Student: A tyrosine sits on a helix at the binding site of our target, a bacterial mRNA interferase. What does a minibinder meet around it?

The target sequence is: MPNDKLTYRRGEIRWMRLDPTLGAEIQKTRSWLIVQDDVMNQYGLLTVVMPFRPGSRKAPYVVNVQASAQNGLDQDRFIDVGQIRSIDHSRVLERIGVLEAQYWPAVRSALDLVLGFEP

The starting minibinder, 72 residues long, is: EKPLPPEIQADLDLWDAFIRAVSVWSIAKNQVREMGDGEAELAEARRNFEEAFYRAFNLGDLPDRFRAYLAQ

This is the structural model for those sequences.
Amino acid sequence: MPNDKLTYRRGEIRWMRLDPTLGAEIQKTRSWLIVQDDVMNQYGLLTVVMPFRPGSRKAPYVVNVQASAQNGLDQDRFIDVGQIRSIDHSRVLERIGVLEAQYWPAVRSALDLVLGFEP
Amino acid sequence: EKPLPPEIQADLDLWDAFIRAVSVWSIAKNQVREMGDGEAELAEARRNFEEAFYRAFNLGDLPDRFRAYLAQ
């Protein structure tokens, strides 16, 4: 069973080349979190990602992340959950790091708000 | 490299359509937020997201069903 078919995994933070629908500002200079389940990453046509933006924001629909050796961020950033995207696997580039487990409950809660499942 | 069972492939196709609709909706929200226009496109993207979500409603267990298939 070749494990090399799956070149990225859920929880990884990666550089990514996005569609130019918003111009050059969404390019490989921005880091993205992979949030889709790995079975779907392996067998689906697309993966699902959320961008990091610099700084912090006091809002329930973002997740503030402190830069660390594990996550590889160059500075503290927030996950802008409302900018969730689906992308072709070929757009996923170099690995930056891995999101620490402590942030996942907040990611789930923010996603529920963004999709309209929470008040 | 075997073809997937038709029912799993159909559910994967619905999932792919759903995550595409989410992406379009996200982009439309950003267009309104950043550029101040595109409200009609946002309304259409929201309707399409809601329809795609409704079609994909029962896919929450798809990864587990997929894993069960692969274990055979």

Tutor: That is the target's Tyr43, on a helix with Val39 and Met40. The site also includes Leu46, Val48, the stretch from Gly82 to Ser86, and Leu115 and Phe117. All structures and binding outcomes here are computed, not measured. Each mutant is compared with the parent sequence, meaning the best design so far.

Student: Consider D16L with I19Y in the binder. Does that raise, lower, or preserve binding?

Tutor: It lowers predicted binding sharply. On the binder's first helix, Ile19 lies against the target's Leu46, Val48 and Ser86, while binder Asp16 only grazes the neighbouring loop. The mutant has no reliable placement on the target. Tyrosine may be too bulky here, but the two effects cannot be separated.

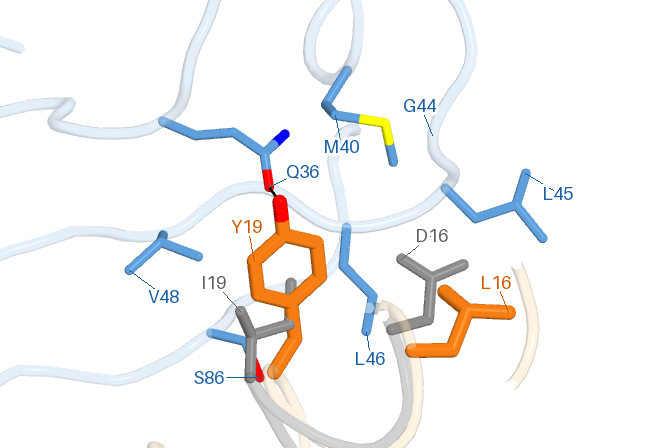
I19Y and D16L, with old side chains gray, new ones orange, and target residues, including Leu46, Val48 and Ser86, blue. Only one of the repeated predictions is pictured each time, with dashes for its possible hydrogen bonds; the text goes by what most predictions agree on, which may be fewer bonds.

Student: Is the interaction likely to be reinforced by F66I with R67W?

Tutor: No, it is predicted to be badly undermined. On the binder's third helix, Phe66 rests against target Val39 and Tyr43, and binder Arg67 forms a salt bridge with target Asp37. Tryptophan cannot keep that charge pairing, which may be one reason no convincing complex emerges.

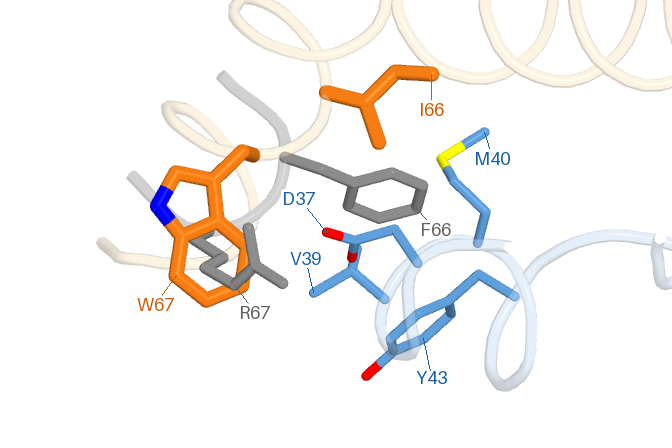
R67W and F66I, overlaid on the parent's pose, beside target Asp37, Val39 and Tyr43.

Student: Does the mutant with S23G and N30W lose affinity?

Tutor: Yes, much of its predicted affinity is lost, and its position becomes uncertain. Binder Ser23 hydrogen-bonds to the backbone of target Ser86, and binder Asn30 touches target Gln83. Glycine removes the hydroxyl and tends to loosen helices, while tryptophan demands far more room. Either could be responsible.

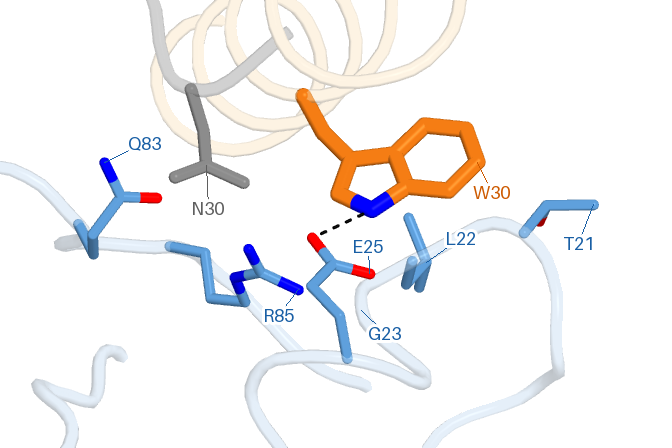
N30W near target Gln83, Arg85 and Glu25.

Student: Would L62A with L70P help or hurt the interaction?

Tutor: Hurt, and severely, in the prediction. Binder Leu62 covers target Met40, and binder Leu70 meets target Tyr43. Alanine has less reach and proline disrupts helices, so the third helix plausibly loses its fit, though there is no dependable pose to inspect.

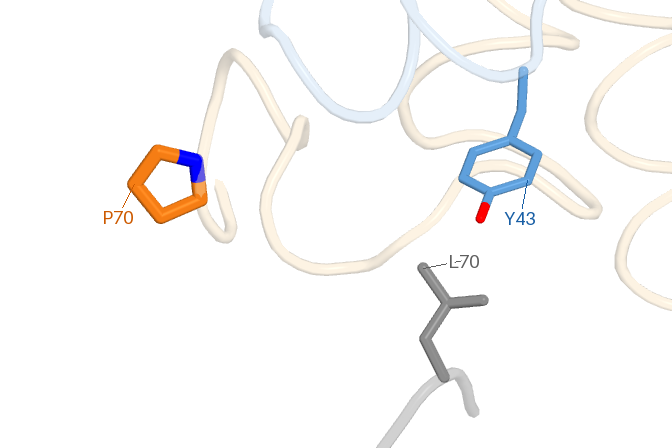
L70P, overlaid on the parent's pose, beside target Tyr43.

Student: Consider D16I with F49D. Does binding rise, fall, or hold?

Tutor: Computed binding falls steeply, with no settled arrangement of the partners. Binder Asp16 makes only glancing contact, but Phe49, on the second helix, leans on target Leu115. Putting a charge against that leucine is probably costly, although D16I may contribute.

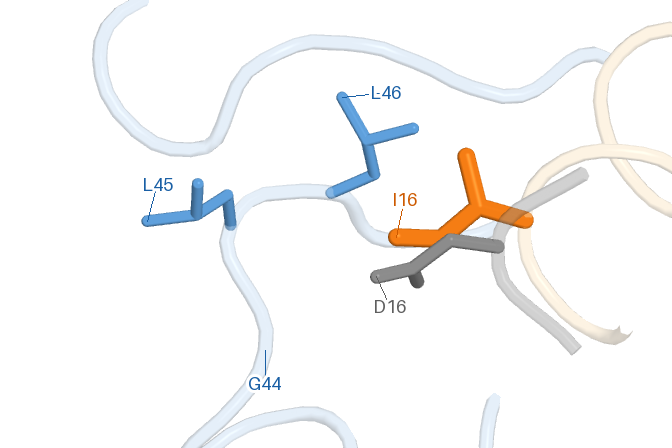
D16I beside target Gly44, Leu45 and Leu46.

Student: Are E1M and F66M likely to reinforce the interaction?

Tutor: Yes, it is predicted to be greatly reinforced, and this mutant becomes the parent sequence. Binder Glu1 has no steady partner, whereas Met1 lies against target Gln42 and Tyr43. Binder Met66 keeps the phenylalanine's contacts with target Val39 and Tyr43. The binder's Leu4 and Leu12 also join in around that tyrosine, with Leu12 reaching target Met40 too. A fuller nonpolar enclosure of the ring may explain the gain, but neither substitution can take the credit alone.

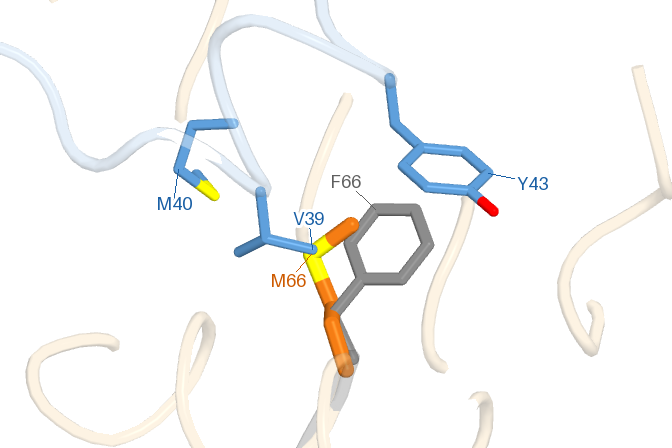
F66M beside target Val39, Met40 and Tyr43.

Student: Does the F53K mutant lose affinity?

Tutor: No, it gains predicted affinity, and F53K joins the parent sequence. Like the phenylalanine, binder Lys53 rests on target Phe117, but it also hydrogen-bonds to the backbone of target Leu115 and Gly116. Lysine seems to suit this spot because its carbon chain can pack while its amino group reaches carbonyl oxygens. Elsewhere, binder Phe18 picks up target Phe117, and binder Trp25 leaves target Leu115.

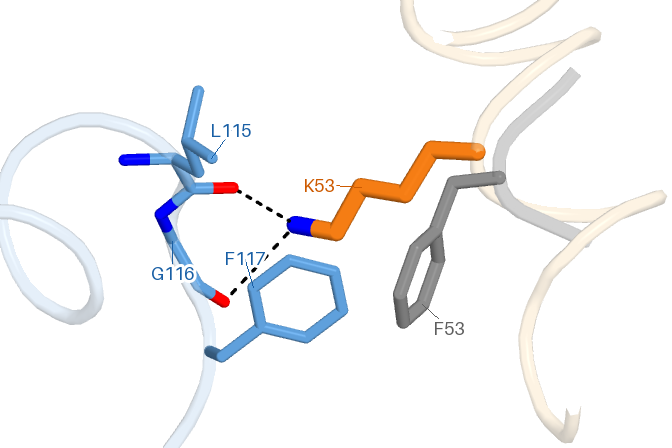
F53K beside target Leu115, Gly116 and Phe117.

Student: Would D16E with N30E help or hurt?

Tutor: Neither, really, as modelled. Binder Glu16 keeps the aspartate's contact with target Leu45, adds Gly44, and hydrogen-bonds to the backbone of Leu45 and Leu46. Binder Glu30 stays on target Gln83 and adds a salt bridge to Arg85. These polar contacts may only repay the cost of shedding water. The parent sequence stays.

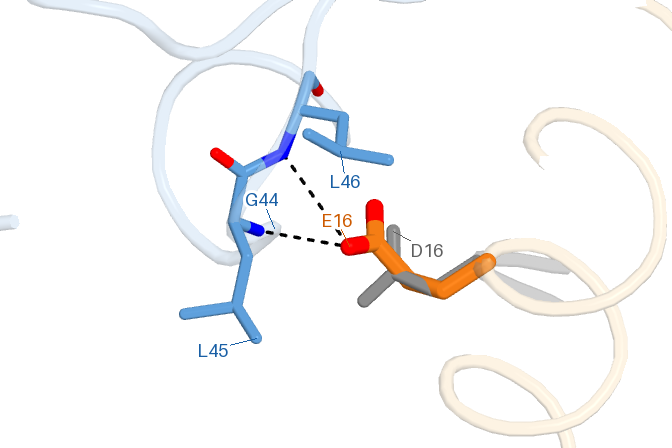
D16E beside target Gly44, Leu45 and Leu46.

Student: Consider R33E with M66I. Does that raise, lower, or preserve binding?

Tutor: It preserves predicted binding, so neither is adopted. Binder position 33 has no steady partner here with either charge, and binder Ile66 meets target Val39 and Tyr43 as methionine does. This tolerance hints that R67W was the trouble in the earlier pair with F66I, although the parent sequence has since changed.

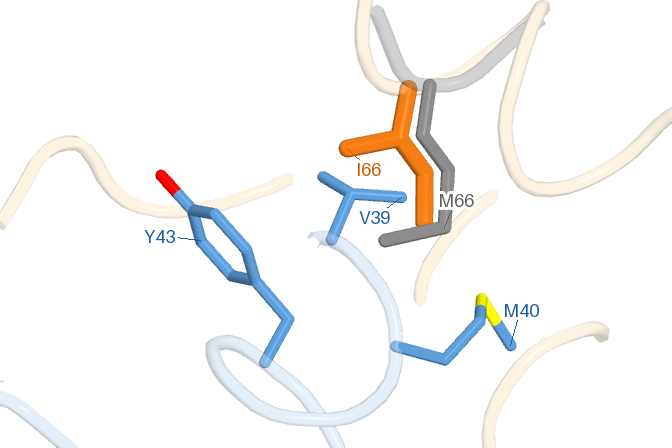
M66I beside target Val39, Met40 and Tyr43.

Student: Is the interaction likely to be reinforced by R20Y with P63W?

Tutor: No, it is expected to be heavily undermined. Binder position 20 still touches target Leu46, and binder position 63 still touches target Asp37 and Met40. Farther away, binder Phe18 loses target Phe117, and binder Lys53 loses its hydrogen bond to target Gly116. The larger rings may shift the binder, but the local contacts do not explain so large a drop.

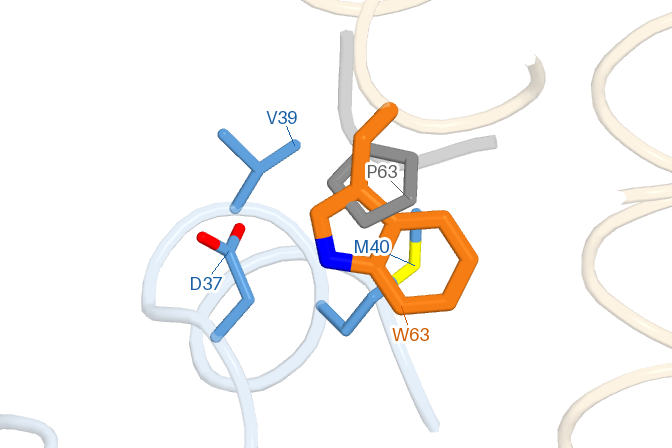
P63W beside target Asp37, Val39 and Met40.

Student: Does the L62S mutant lose affinity?

Tutor: Yes, the predicted loss is large. Binder Leu62 sits against target Met40, while serine finds no lasting contact. Binder Pro63 also comes away from target Asp37 and Met40, and binder Met66 trades target Val39 for Met40. Since this substitution stands alone, it suggests that the leucine helps seat the third helix.

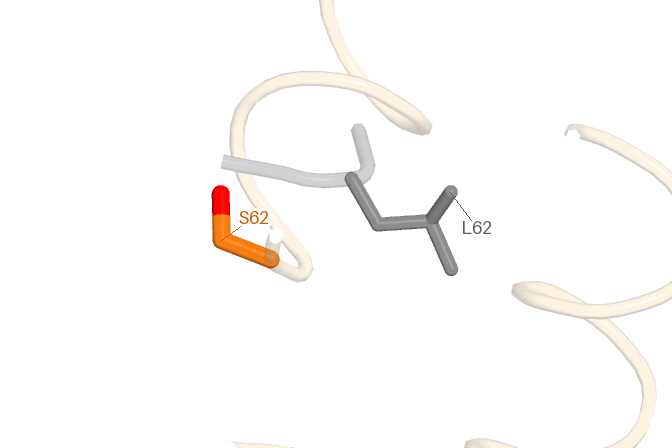
L62S, with the old binder overlaid on the new pose and no target residue near enough to draw.

Student: Would I19V help or hurt?

Tutor: Hurt, according to the prediction. Binder Val19 still meets target Leu46, Val48 and Ser86, and keeps the backbone hydrogen bond to Ser86. Valine is one carbon smaller than isoleucine, so it probably fills the same space less snugly.

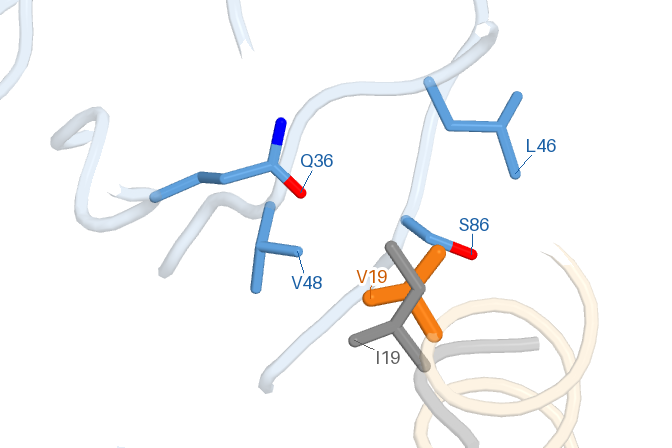
I19V beside target Leu46, Val48 and Ser86.

Student: Consider I19S. Does binding rise, fall, or hold?

Tutor: Predicted binding falls a long way. Binder Ser19 retains the backbone hydrogen bond to target Ser86 but loses all of the isoleucine's packing. Isoleucine thus ranks above valine, and valine above serine, as expected if the site rewards nonpolar filling. The earlier tyrosine, though paired with another substitution, suggests a limit on size.

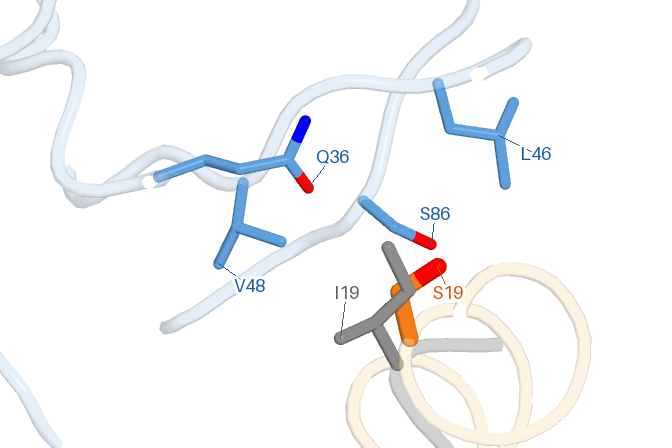
I19S beside target Leu46, Val48 and Ser86.

Student: Are I27Y and L62M likely to reinforce the interaction?

Tutor: No, the modelled interaction is much weaker. Binder Ile27 lies along target Arg85, and tyrosine fails to hold that contact. Binder Met62 still reaches target Met40, though perhaps with a different fit from leucine. The lost packing at position 27 is a plausible cause, but it is not isolated.

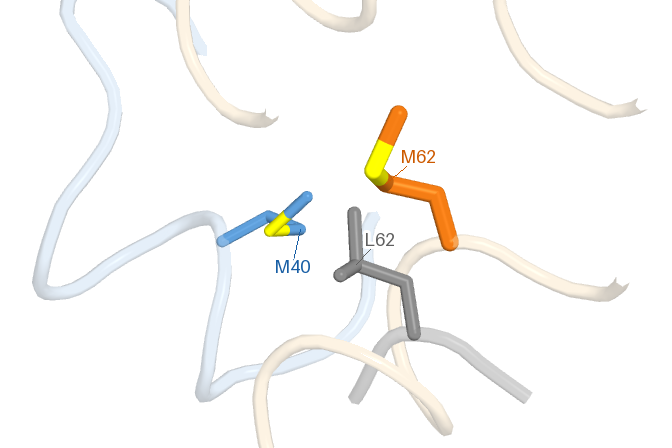
L62M beside target Met40.

Student: Does the mutant with W15S and S23N lose affinity?

Tutor: No, predicted affinity is about the same, and the parent sequence stays. Binder Ser15 gives up the tryptophan's hydrogen bond to target Gln36 and only brushes Met40. Binder Asn23 keeps the serine's contacts with target Arg85 and Ser86, including the bond to the backbone. New hydrogen bonds from binder Ser26 and Lys29 to target Gln83 and Gly82 may offset the loss, or the tryptophan may matter little.

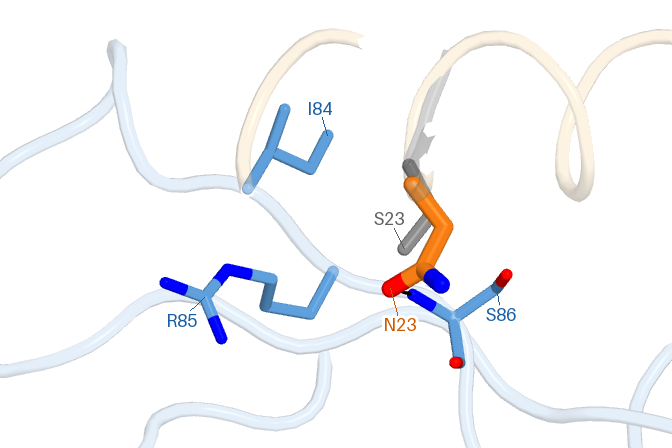
S23N beside target Ile84, Arg85 and Ser86.

Student: Would L12E with R20Y help or hurt?

Tutor: Hurt, greatly, by the prediction, which yields no trustworthy pose. Binder Leu12 nestles against target Tyr43 and Gly44, where a partly buried charge would probably be unwelcome. Binder Arg20 rests on target Leu46, and R20Y has now appeared in two poor pairs, so it is also suspect.

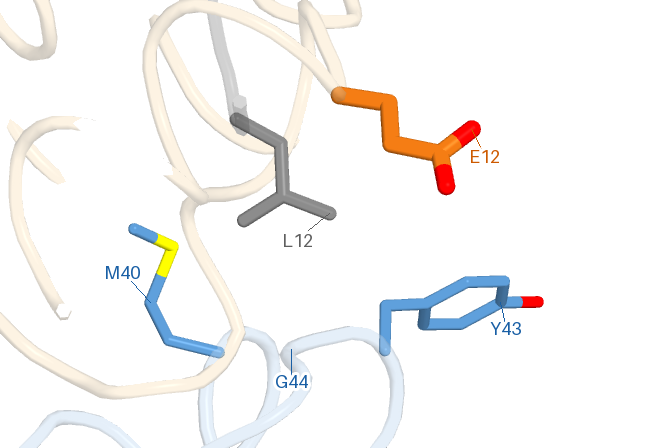
L12E, overlaid on the parent's pose, near target Met40, Tyr43 and Gly44.

Student: Consider R20S. Does it raise, lower, or preserve binding?

Tutor: It preserves computed binding and is not carried forward. Binder Ser20 only skims target Leu46 and Ser86, so the arginine's packing against Leu46 appears dispensable. If tyrosine does harm here, its bulk is a likelier reason than the missing arginine.

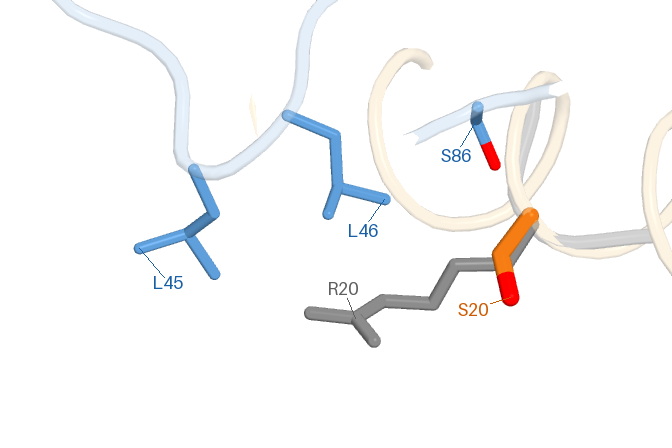
R20S beside target Leu45, Leu46 and Ser86.

Student: Which design comes out best overall?

Tutor: The one carrying E1M, F53K and F66M. It has a confidently modelled interface and is predicted to bind far better than the start.

Its sequence is: MKPLPPEIQADLDLWDAFIRAVSVWSIAKNQVREMGDGEAELAEARRNFEEAKYRAFNLGDLPDRMRAYLAQ

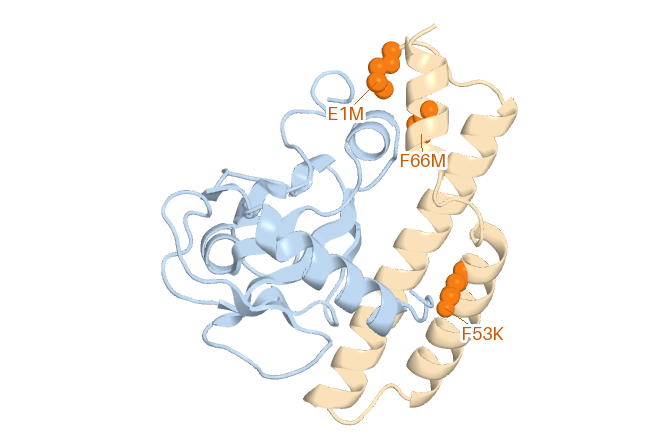
The whole final complex, with the target pale blue, the binder pale orange, and the side chains from E1M, F53K and F66M as orange spheres.

Student: So what does this target want from a binder?

Tutor: The predictions favor well-fitted nonpolar side chains, most clearly binder Ile19 against target Leu46 and Val48, and binder Leu62 against target Met40. They also favor surrounding target Tyr43 with the binder's Met1, Leu4, Leu12, Met66 and Leu70, with isoleucine apparently acceptable at 66. At binder position 53 they prefer lysine, which packs against target Phe117 while bonding to the nearby backbone.

The best design also keeps hydrogen bonds from binder Ser23 and Ser26 to the target's backbone, and the salt bridge from binder Arg67 to target Asp37, though none is tested alone. Extra polar contacts from binder positions 16 and 30 bring no predicted gain, and position 20 can be small.

The clearest things to avoid in the binder are shrinking Ile19 and putting serine at 19 or 62. More tentatively, since the evidence comes from pairs, the predictions disfavor acidic residues at 12 and 49, glycine at 23, proline at 70, and large aromatic rings at 19, 20, 27, 30, 63 and 67.